A binder for this site on an Rrf2 family transcriptional regulator from unclassified Spirochaetota had to cover a chemically mixed surface. Methionine, leucine and aromatic side chains lay among charged groups, spread over helices, loops and the N-terminus, so nonpolar packing had to be reconciled with the needs of polar neighbours.

Target sequence, possibly one domain of the protein: MKMPTKLRYGLRFMANIAEYYGRNELISISHIAEEEQISNKYLEQIISSFVKAGFIKGNRGKGGGYKLIKDPKKISIYDISSALGEDMTFVPCVRGVKNCYRKAKKRCAVGDFWHEMSDQVVDLMKNRSLNDLLVKN

Starting design, a minibinder of 75 residues: SALALEKLDDETLEVLWIVEYFAEHIPPGDDGALFAAMAAAGVSTLDEFMRHLKREARRWVRRFRREQRRRRHHH

Folding the sequences together gives this model.
């Protein structure tokens, strides 16, 4: 199974840091990068997105790191994808984006089909949380 | 790491399979690819198509679990 690269690495990062949720410790970028085999450069992009989304918080300086600050039961797969800028709508115009590939001036029957399909996939993603990725012991 | 596919529950694997299906086979806005996939599945509505994909995802997960068990027996 193959999924969008950014989402795959984002899920791996978030699942890793979520193992430490509730502990009073910060997890270093280099630790996660080595453990998950993600390049430091790519991991920094992912971390920036999740800090902006309010999922993780960093501490500056030597010995710094990051921790999960939002309950993993309250972070869906959709929330992670959305924070990374992965557009899970399947046509630009489903969300009213200006880049309608059909150049339609208003909603059209083809856009309505894509809208319904996008909503179903989004709903599936919203019903699975970061906590579900940790799978029971 | 915590995100080994073998450790994810079946429902999560099904969702990820469906997301990957669209990424691989139905590029955003490709109406021709969508219609061709629906025709190949023998369906004519989006509800039928989504039910078809959910069934295919469940079949994939069952094969994945069988292969996972077989590998553990050989290792």
């Amino acid at each position: 199974m193959k999924m969008p690269t950014k989402l795959r690495y984002g899920l791996r990062f978030m699942a890793n840091i979520a193992e430490y949720y509730g502990r009073n410790e910060l997890i270093s970028i280099s630790h996660i990068a080595e453990e998950e085999q993600i390049s430091n450069k790519y991991l920094e992009q992912i971390i920036s997105s999740f800090v902006k989304a309010g999922f993780i918080k960093g501490n500056r300086g030597k010995g710094g790191g990051y921790k999960l600050i939002k309950d993993p039961k309250k972070i869906s797969i959709y929330d992670i994808s959305s924070a990374l800028g992965e557009d899970m709508t399947f046509v630009p115009c489903v969300r009213g984006v200006k880049n309608c590939y059909r150049k339609a001036k208003k909603r059209c029957a083809v856009g309505d089909f894509w809208h319904e399909m996008s909503d179903q996939v989004v709903d599936l993603m919203k019903n699975r949380s970061l906590n579900d990725l940790l799978v029971k012991n | 790491s915590a995100l080994a596919l073998e450790k994810l529950d079946d429902e999560t694997l099904e969702v990820l399979w469906i997301v990957e299906y669209f990424a691989e086979h139905i590029p955003p806005g490709d109406d021709g690819a969508l219609f061709a996939a629906m025709a190949a599945a023998g369906v004519s509505t989006l509800d039928e198509f989504m039910r078809h994909l959910k069934r295919e995802a469940r079949r994939w997960v069952r094969r994945f679990r069988r292969e996972q068990r077989r590998r553990r027996h050989h290792h």

All structures came from modelling, and the effects on binding were predicted by scoring those interfaces rather than measured. Each step applied one or more swaps to the running best, initially the starting design, and was compared with it. Swaps always refer to binder residues.

Step 1, E20M in the first helix, scored below the running best. The glutamate had packed against target M1, K2 and M3 and formed a hydrogen bond with the backbone of M3. Methionine kept the packing but lost the bond, and binder L3 lost contact with target L11. The exposed backbone of the target's N-terminus probably needed a polar partner.

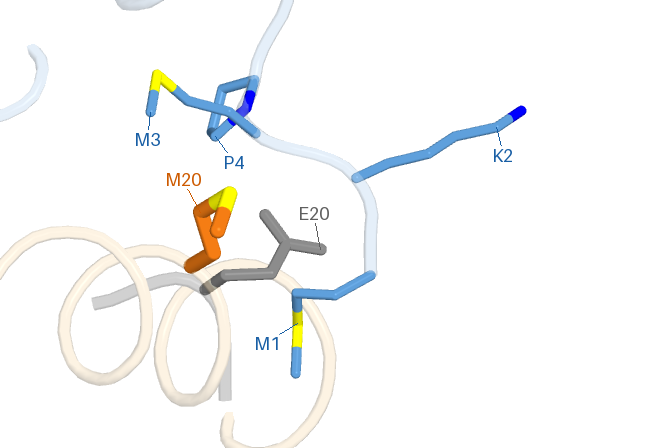
E20M beside target M1, K2, M3 and P4, with the old side chain in gray, the new one in orange and target residues in blue. These views use one predicted model apiece and draw its polar contacts as dashes; the text follows the consensus of the predictions, so the two can differ.

Step 2 combined A2I in the N-terminal loop with K54F in the third helix and scored far below the running best. The alanine had rested on target A15 and the lysine on target L124, but the variant could not be placed with confidence. Either bulky replacement might have crowded its site.

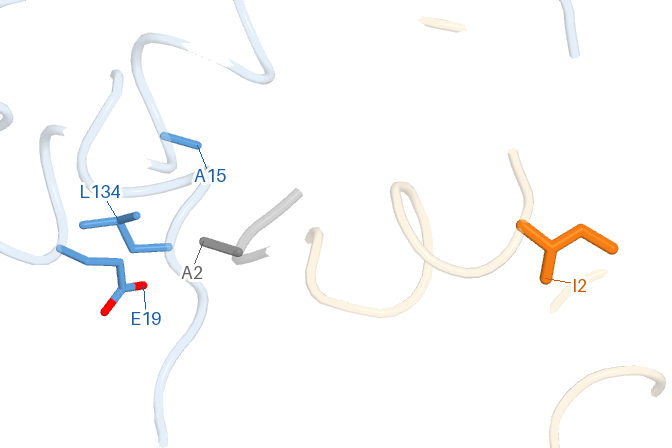
A2I near target A15, E19 and L134, with the variant laid onto the earlier design's pose.

In step 3, D31W in the second helix scored below the running best. The aspartate had made hydrogen bonds to target Y101 and W114 and a salt bridge with target R102. Tryptophan replaced these with packing on target V110 and W114, which apparently did not compensate for a carboxylate set among donors and a positive charge.

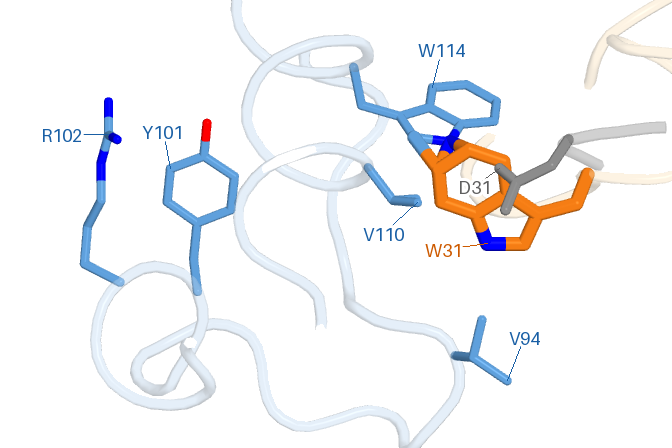
D31W among target Y101, R102, V110 and W114.

V15L, in the first helix, brought step 4 in below the running best. Valine had touched target L124 and R128. Leucine also reached target M125, but binder E11 lost its packing on R128, suggesting that the larger side chain disturbed an already close fit.

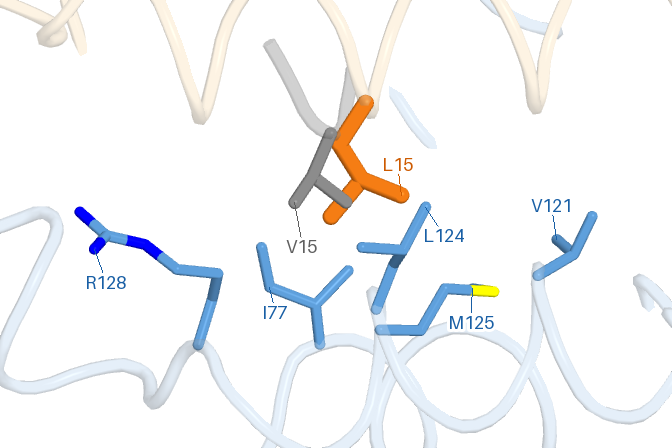
V15L beside target L124, M125 and R128.

Step 5 introduced D31K, which also scored below the running best. Like tryptophan, lysine lay against target V110 and W114 without the aspartate's hydrogen bonds or salt bridge. It also put a positive charge near target R102, although the loss of the polar network could explain both results.

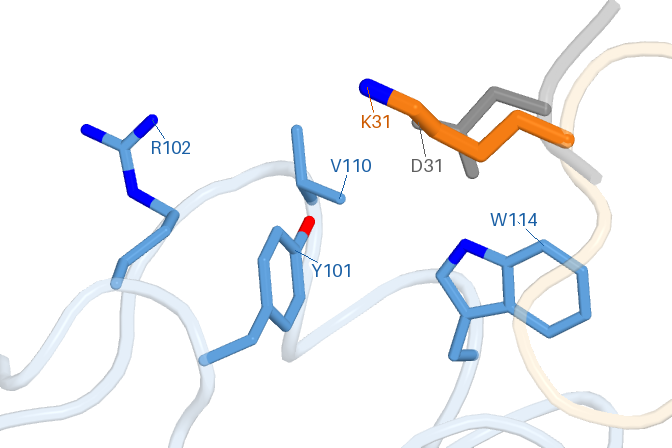
D31K with target Y101, R102, V110 and W114.

Step 6 paired L16Y in the first helix with G29L in the following loop, and the pair scored below the running best. Position 16 exchanged target M3 for target L11, while the new leucine packed on target F90, V91 and P92, where glycine had made only glancing contact. Binder E11 again left target R128. The added packing may have cost backbone flexibility in the loop, but the two effects could not be separated.

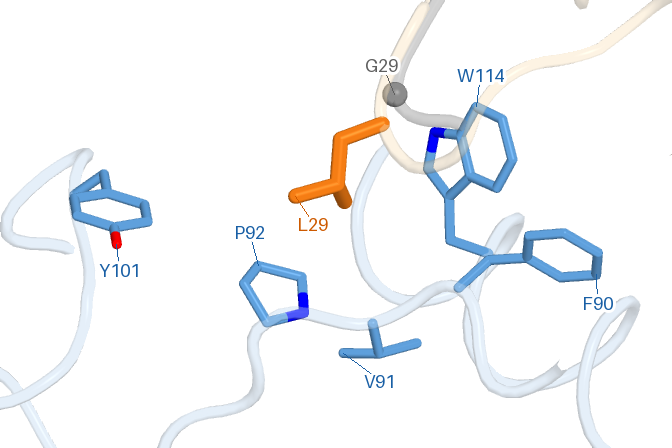
G29L beside target F90, V91 and P92.

With L16K alone, step 7 scored far below the running best. Leucine had packed on target M3, whereas the lysine variant had no reliable binding pose. Given the tyrosine result, a plausible reading was that this nonpolar patch suited an aliphatic side chain and was especially intolerant of charge.

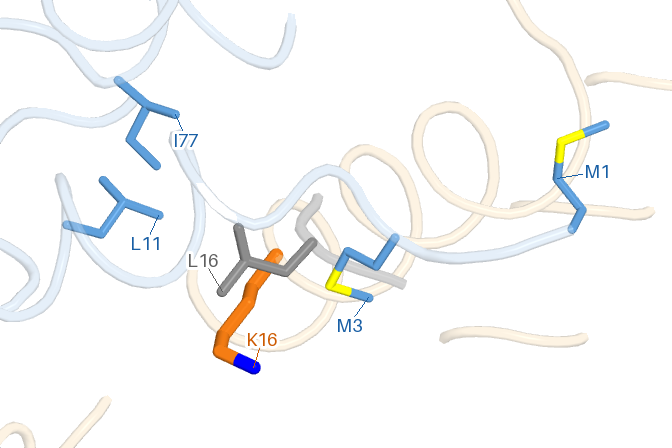
L16K near target M1, M3, L11 and I77.

Step 8, with K7H in the N-terminal loop and V15A, scored below the running best. Histidine settled on target V135, which lysine had only brushed. Alanine retained target L124 but no longer reached target R128, on which binder T12 now packed. Designs with both larger and smaller residues at position 15 had thus fared worse, consistent with valine being a good fit, though K7H could have contributed here.

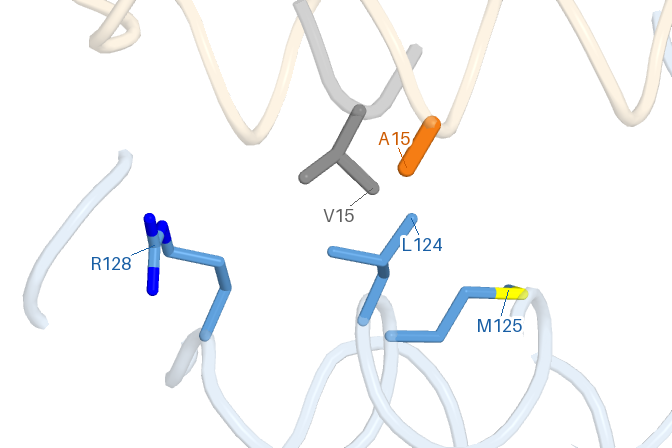
V15A beside target L124, M125 and R128.

In step 9, T12D in the first helix scored far below the running best. Threonine had formed a hydrogen bond with target R128, and the aspartate variant gave no dependable pose. An acid might seem a natural partner for arginine, but target D132 and the nonpolar I77 and L133 were also nearby. Repulsion or partial burial of the charge could have outweighed any attraction.

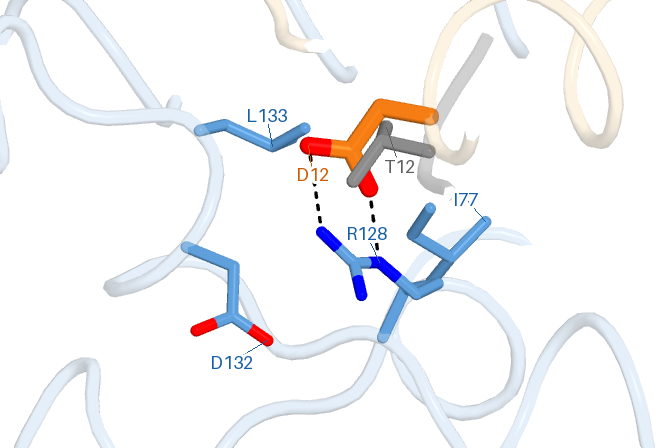
T12D amid target I77, R128, D132 and L133.

Step 10 made the swap A4D in the N-terminal loop and scored above the running best, so it was carried forward. Neither residue touched the target consistently, and the contacts did not explain the gain. An effect on the binder's own conformation or charge was possible.

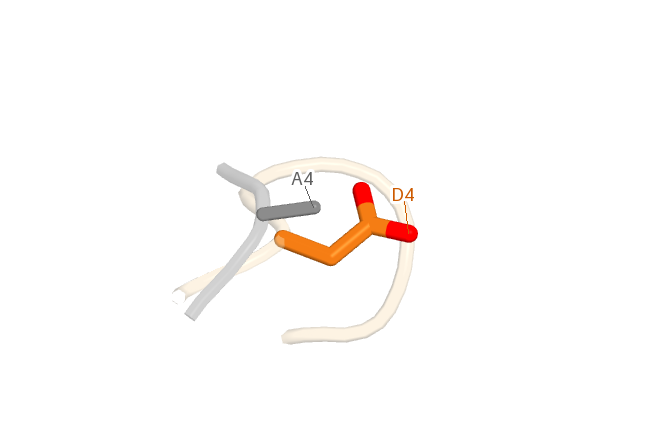
A4D, with no target residue close enough to be drawn.

Step 11 added A23V in the first helix together with D31N and scored below the running best, which now carried D4. Position 23 shifted from target P4 to target M88. Binder E20 gained a salt bridge with target R8 but stopped packing on target K2 and M3. Asparagine, close to aspartate in shape but neutral, kept the hydrogen bond to target W114 and lost both the bond to Y101 and the salt bridge with R102. This pointed to a role for the charge, although A23V had also changed the interface.

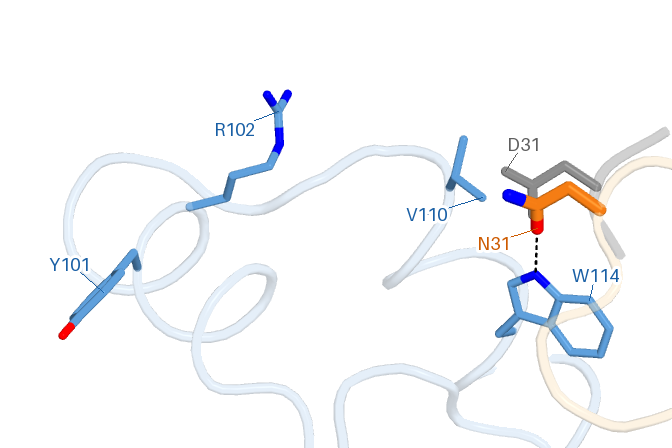
D31N among target Y101, R102, V110 and W114.

The loop swaps S1Y and P28R left step 12 scoring below the running best. Tyrosine, like serine in this comparison, only grazed target E35 and E36. Arginine preserved the proline's contact with target F90, and binder D31 gained packing on target V110. These small changes offered no clear explanation, though removing proline may have loosened the loop.

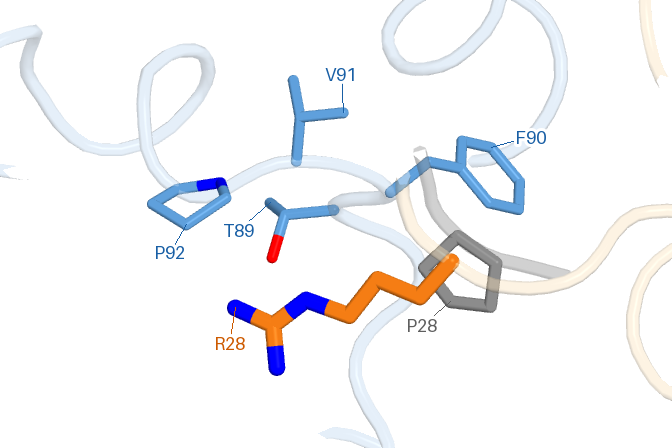
P28R beside target T89, F90, V91 and P92.

Step 13, L8D in the N-terminal loop with E20S, scored below the running best. Aspartate gave up the leucine's contact with target L133, as did binder L3, and binder A2 lost a backbone hydrogen bond to target E36. Serine still bonded to the backbone of target K2, as glutamate had in the running best, but packed only on target M1. Binder D31 gained packing on target Y101, while binder F49 left target M117. Thinner packing around either swap could have accounted for the decline.

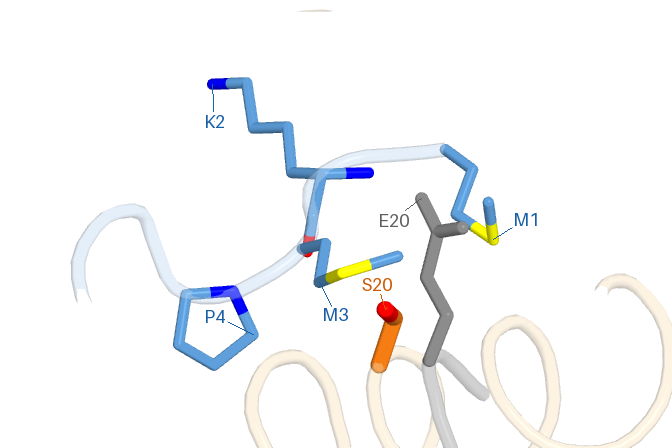
E20S beside target M1, K2, M3 and P4.

In step 14, P27L in the loop after the first helix and L46P in the third helix scored above the running best, and both were kept. Position 27 remained at the fringe of target W114. Proline at 46 held target F113 and E116, though not M117 in this comparison. Binder D31, F35 and M50 gained packing on target V110, F113 and V121, respectively, while binder L34 lost F113. Proline is often tolerated at the start of a helix, and the pair may have reseated the binder on this nonpolar face, but neither swap could be credited alone.

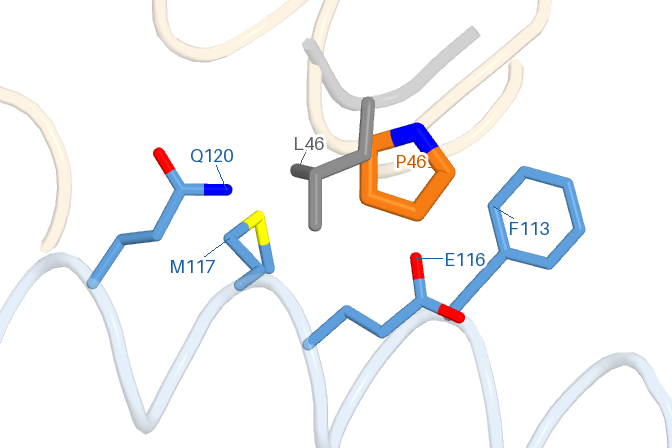
L46P against target F113, E116, M117 and Q120.

Step 15 tested D31V with K54N and scored below the updated running best. Valine packed on target V110 and W114 but could form none of the aspartate's polar interactions. Asparagine lost the contact with target L124 that the long lysine chain had supplied, and binder L34 moved from target M117 to F113. Either swap could have hurt, and the result agreed with the earlier replacements of D31.

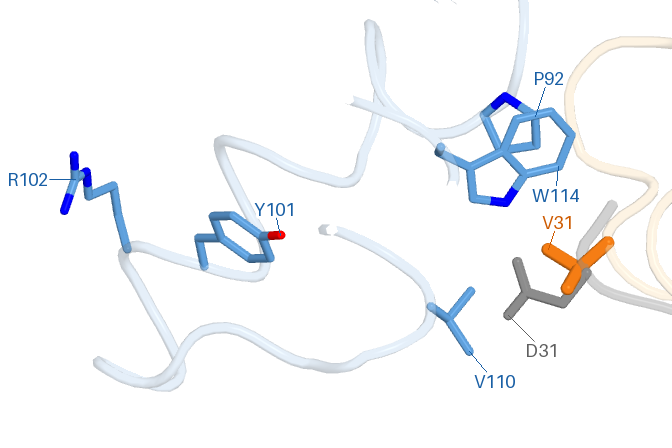
D31V with target Y101, R102, V110 and W114.

D9W in the N-terminal loop and F22I in the first helix, made together in step 16, scored below the running best. Tryptophan reached target V135, K136 and N137 and removed a like-charge pairing with target D132, but sacrificed the salt bridge with target R128. Isoleucine kept target F90 and V121 and lost M117. New contacts from binder L27 and L34 to target F90 and F113 apparently did not offset these losses.

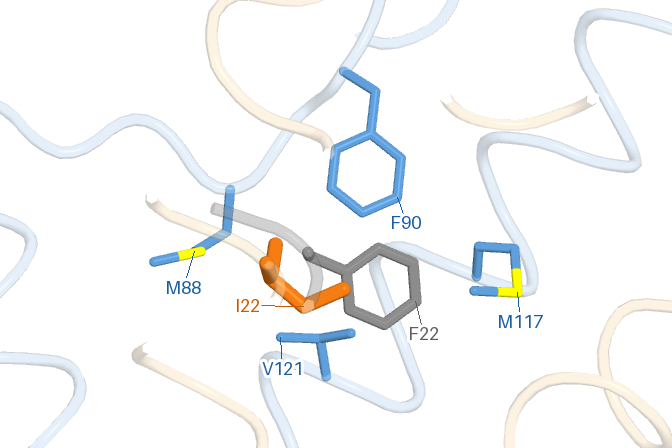
F22I among target M88, F90, M117 and V121.

Step 17, F22Y, scored about level with the running best and was not adopted. Tyrosine retained target V121 and exchanged F90 and M117 for S118, while binder L34 again shifted from target M117 to F113. The site seemed able to accommodate an aromatic ring in more than one way, with no net benefit from the hydroxyl.

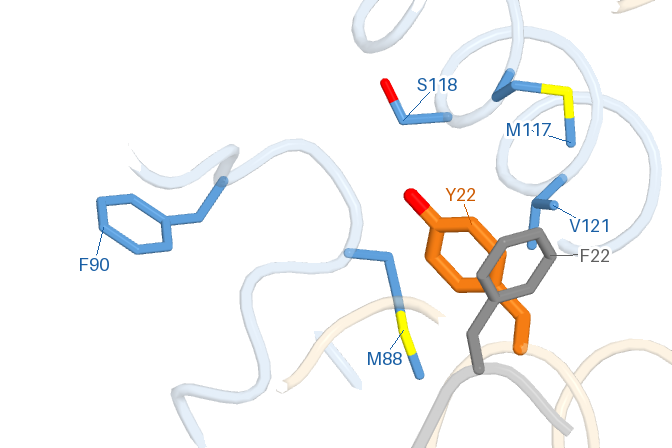
F22Y near target F90, M117, S118 and V121.

Step 18 combined E20D and K54M, which scored above the running best and were carried forward. Aspartate preserved the packing on target M1, K2 and M3, with the backbone hydrogen bond moving from K2 to M3. It thus supplied both features, whereas methionine and serine had each given one up in whole or part. At position 54, methionine stayed on target L124, offering the reach of lysine without its charge or the rigid bulk of phenylalanine. Either swap could have produced the gain.

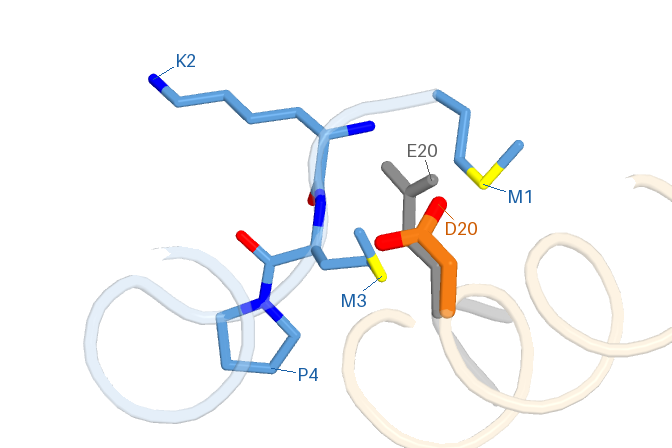
E20D beside target M1, K2, M3 and P4.

In step 19, S1Y with F49I in the third helix scored below the new running best. Tyrosine traded the serine's hydrogen bond to target E36 for packing on target R12, E36 and Q37. Isoleucine kept target M117 and, along with binder A36 and A39, gained target F113. However, binder D31 lost its bond to target Y101, and binder V15 and P28 left target M125 and F90. The extra packing probably came at the expense of more useful interactions.

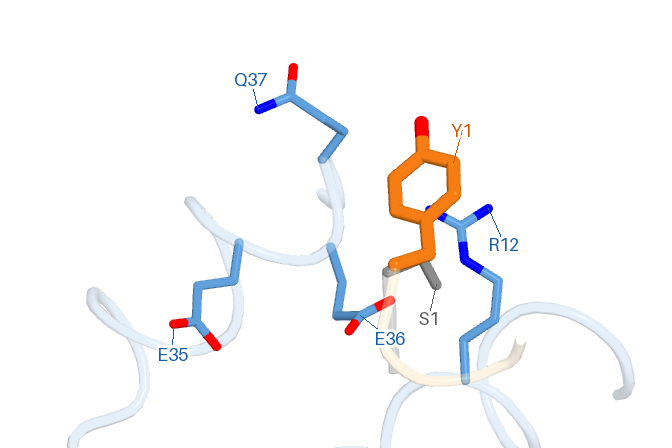
S1Y near target R12, E35, E36 and Q37.

The overall best was the design from step 18, carrying A4D, E20D, P27L, L46P and K54M. It scored far above the starting design, and its interface was predicted with confidence.

Final design: SALDLEKLDDETLEVLWIVDYFAEHILPGDDGALFAAMAAAGVSTPDEFMRHLMREARRWVRRFRREQRRRRHHH

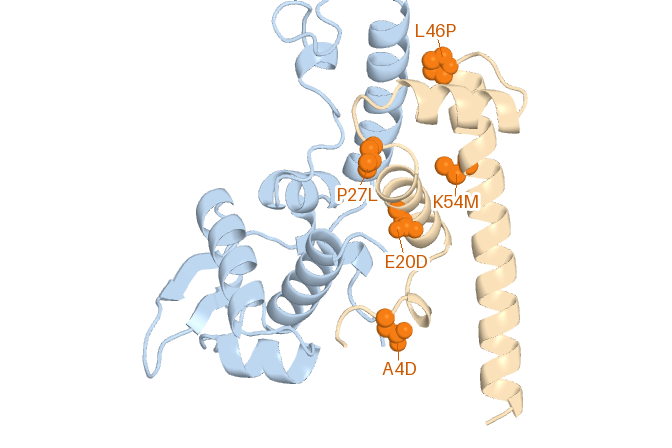
The final complex, with the target in pale blue, the binder in pale orange and the side chains that differ from the start as orange spheres.

Overall, the predictions favored a nonpolar interface with a few precisely placed polar groups. The target face running through F113, M117, V121, L124 and M125 was covered by binder V15, V19, F22, L34, F35, P46, F49, M50 and M54. Valine was preferred at position 15, and either phenylalanine or tyrosine served at 22. Binder L3 and L8 covered target L133, and leucine was favored at 16, beside the target's N-terminal methionines.

Among polar positions, the predictions most consistently supported aspartate at binder 31, facing target Y101, R102 and W114. They also favored an acid at 20 that both packed on the target's N-terminus and bonded to its backbone, and a neutral threonine at 12 near target R128. Support for binder S1 and D9, paired with target E36 and R128, came only from combined swaps. The changes to avoid, on these predictions, were lysine at 16, aspartate at 12, the bulky pairing of A2I with K54F, and trading a hydrogen bond or salt bridge for extra packing.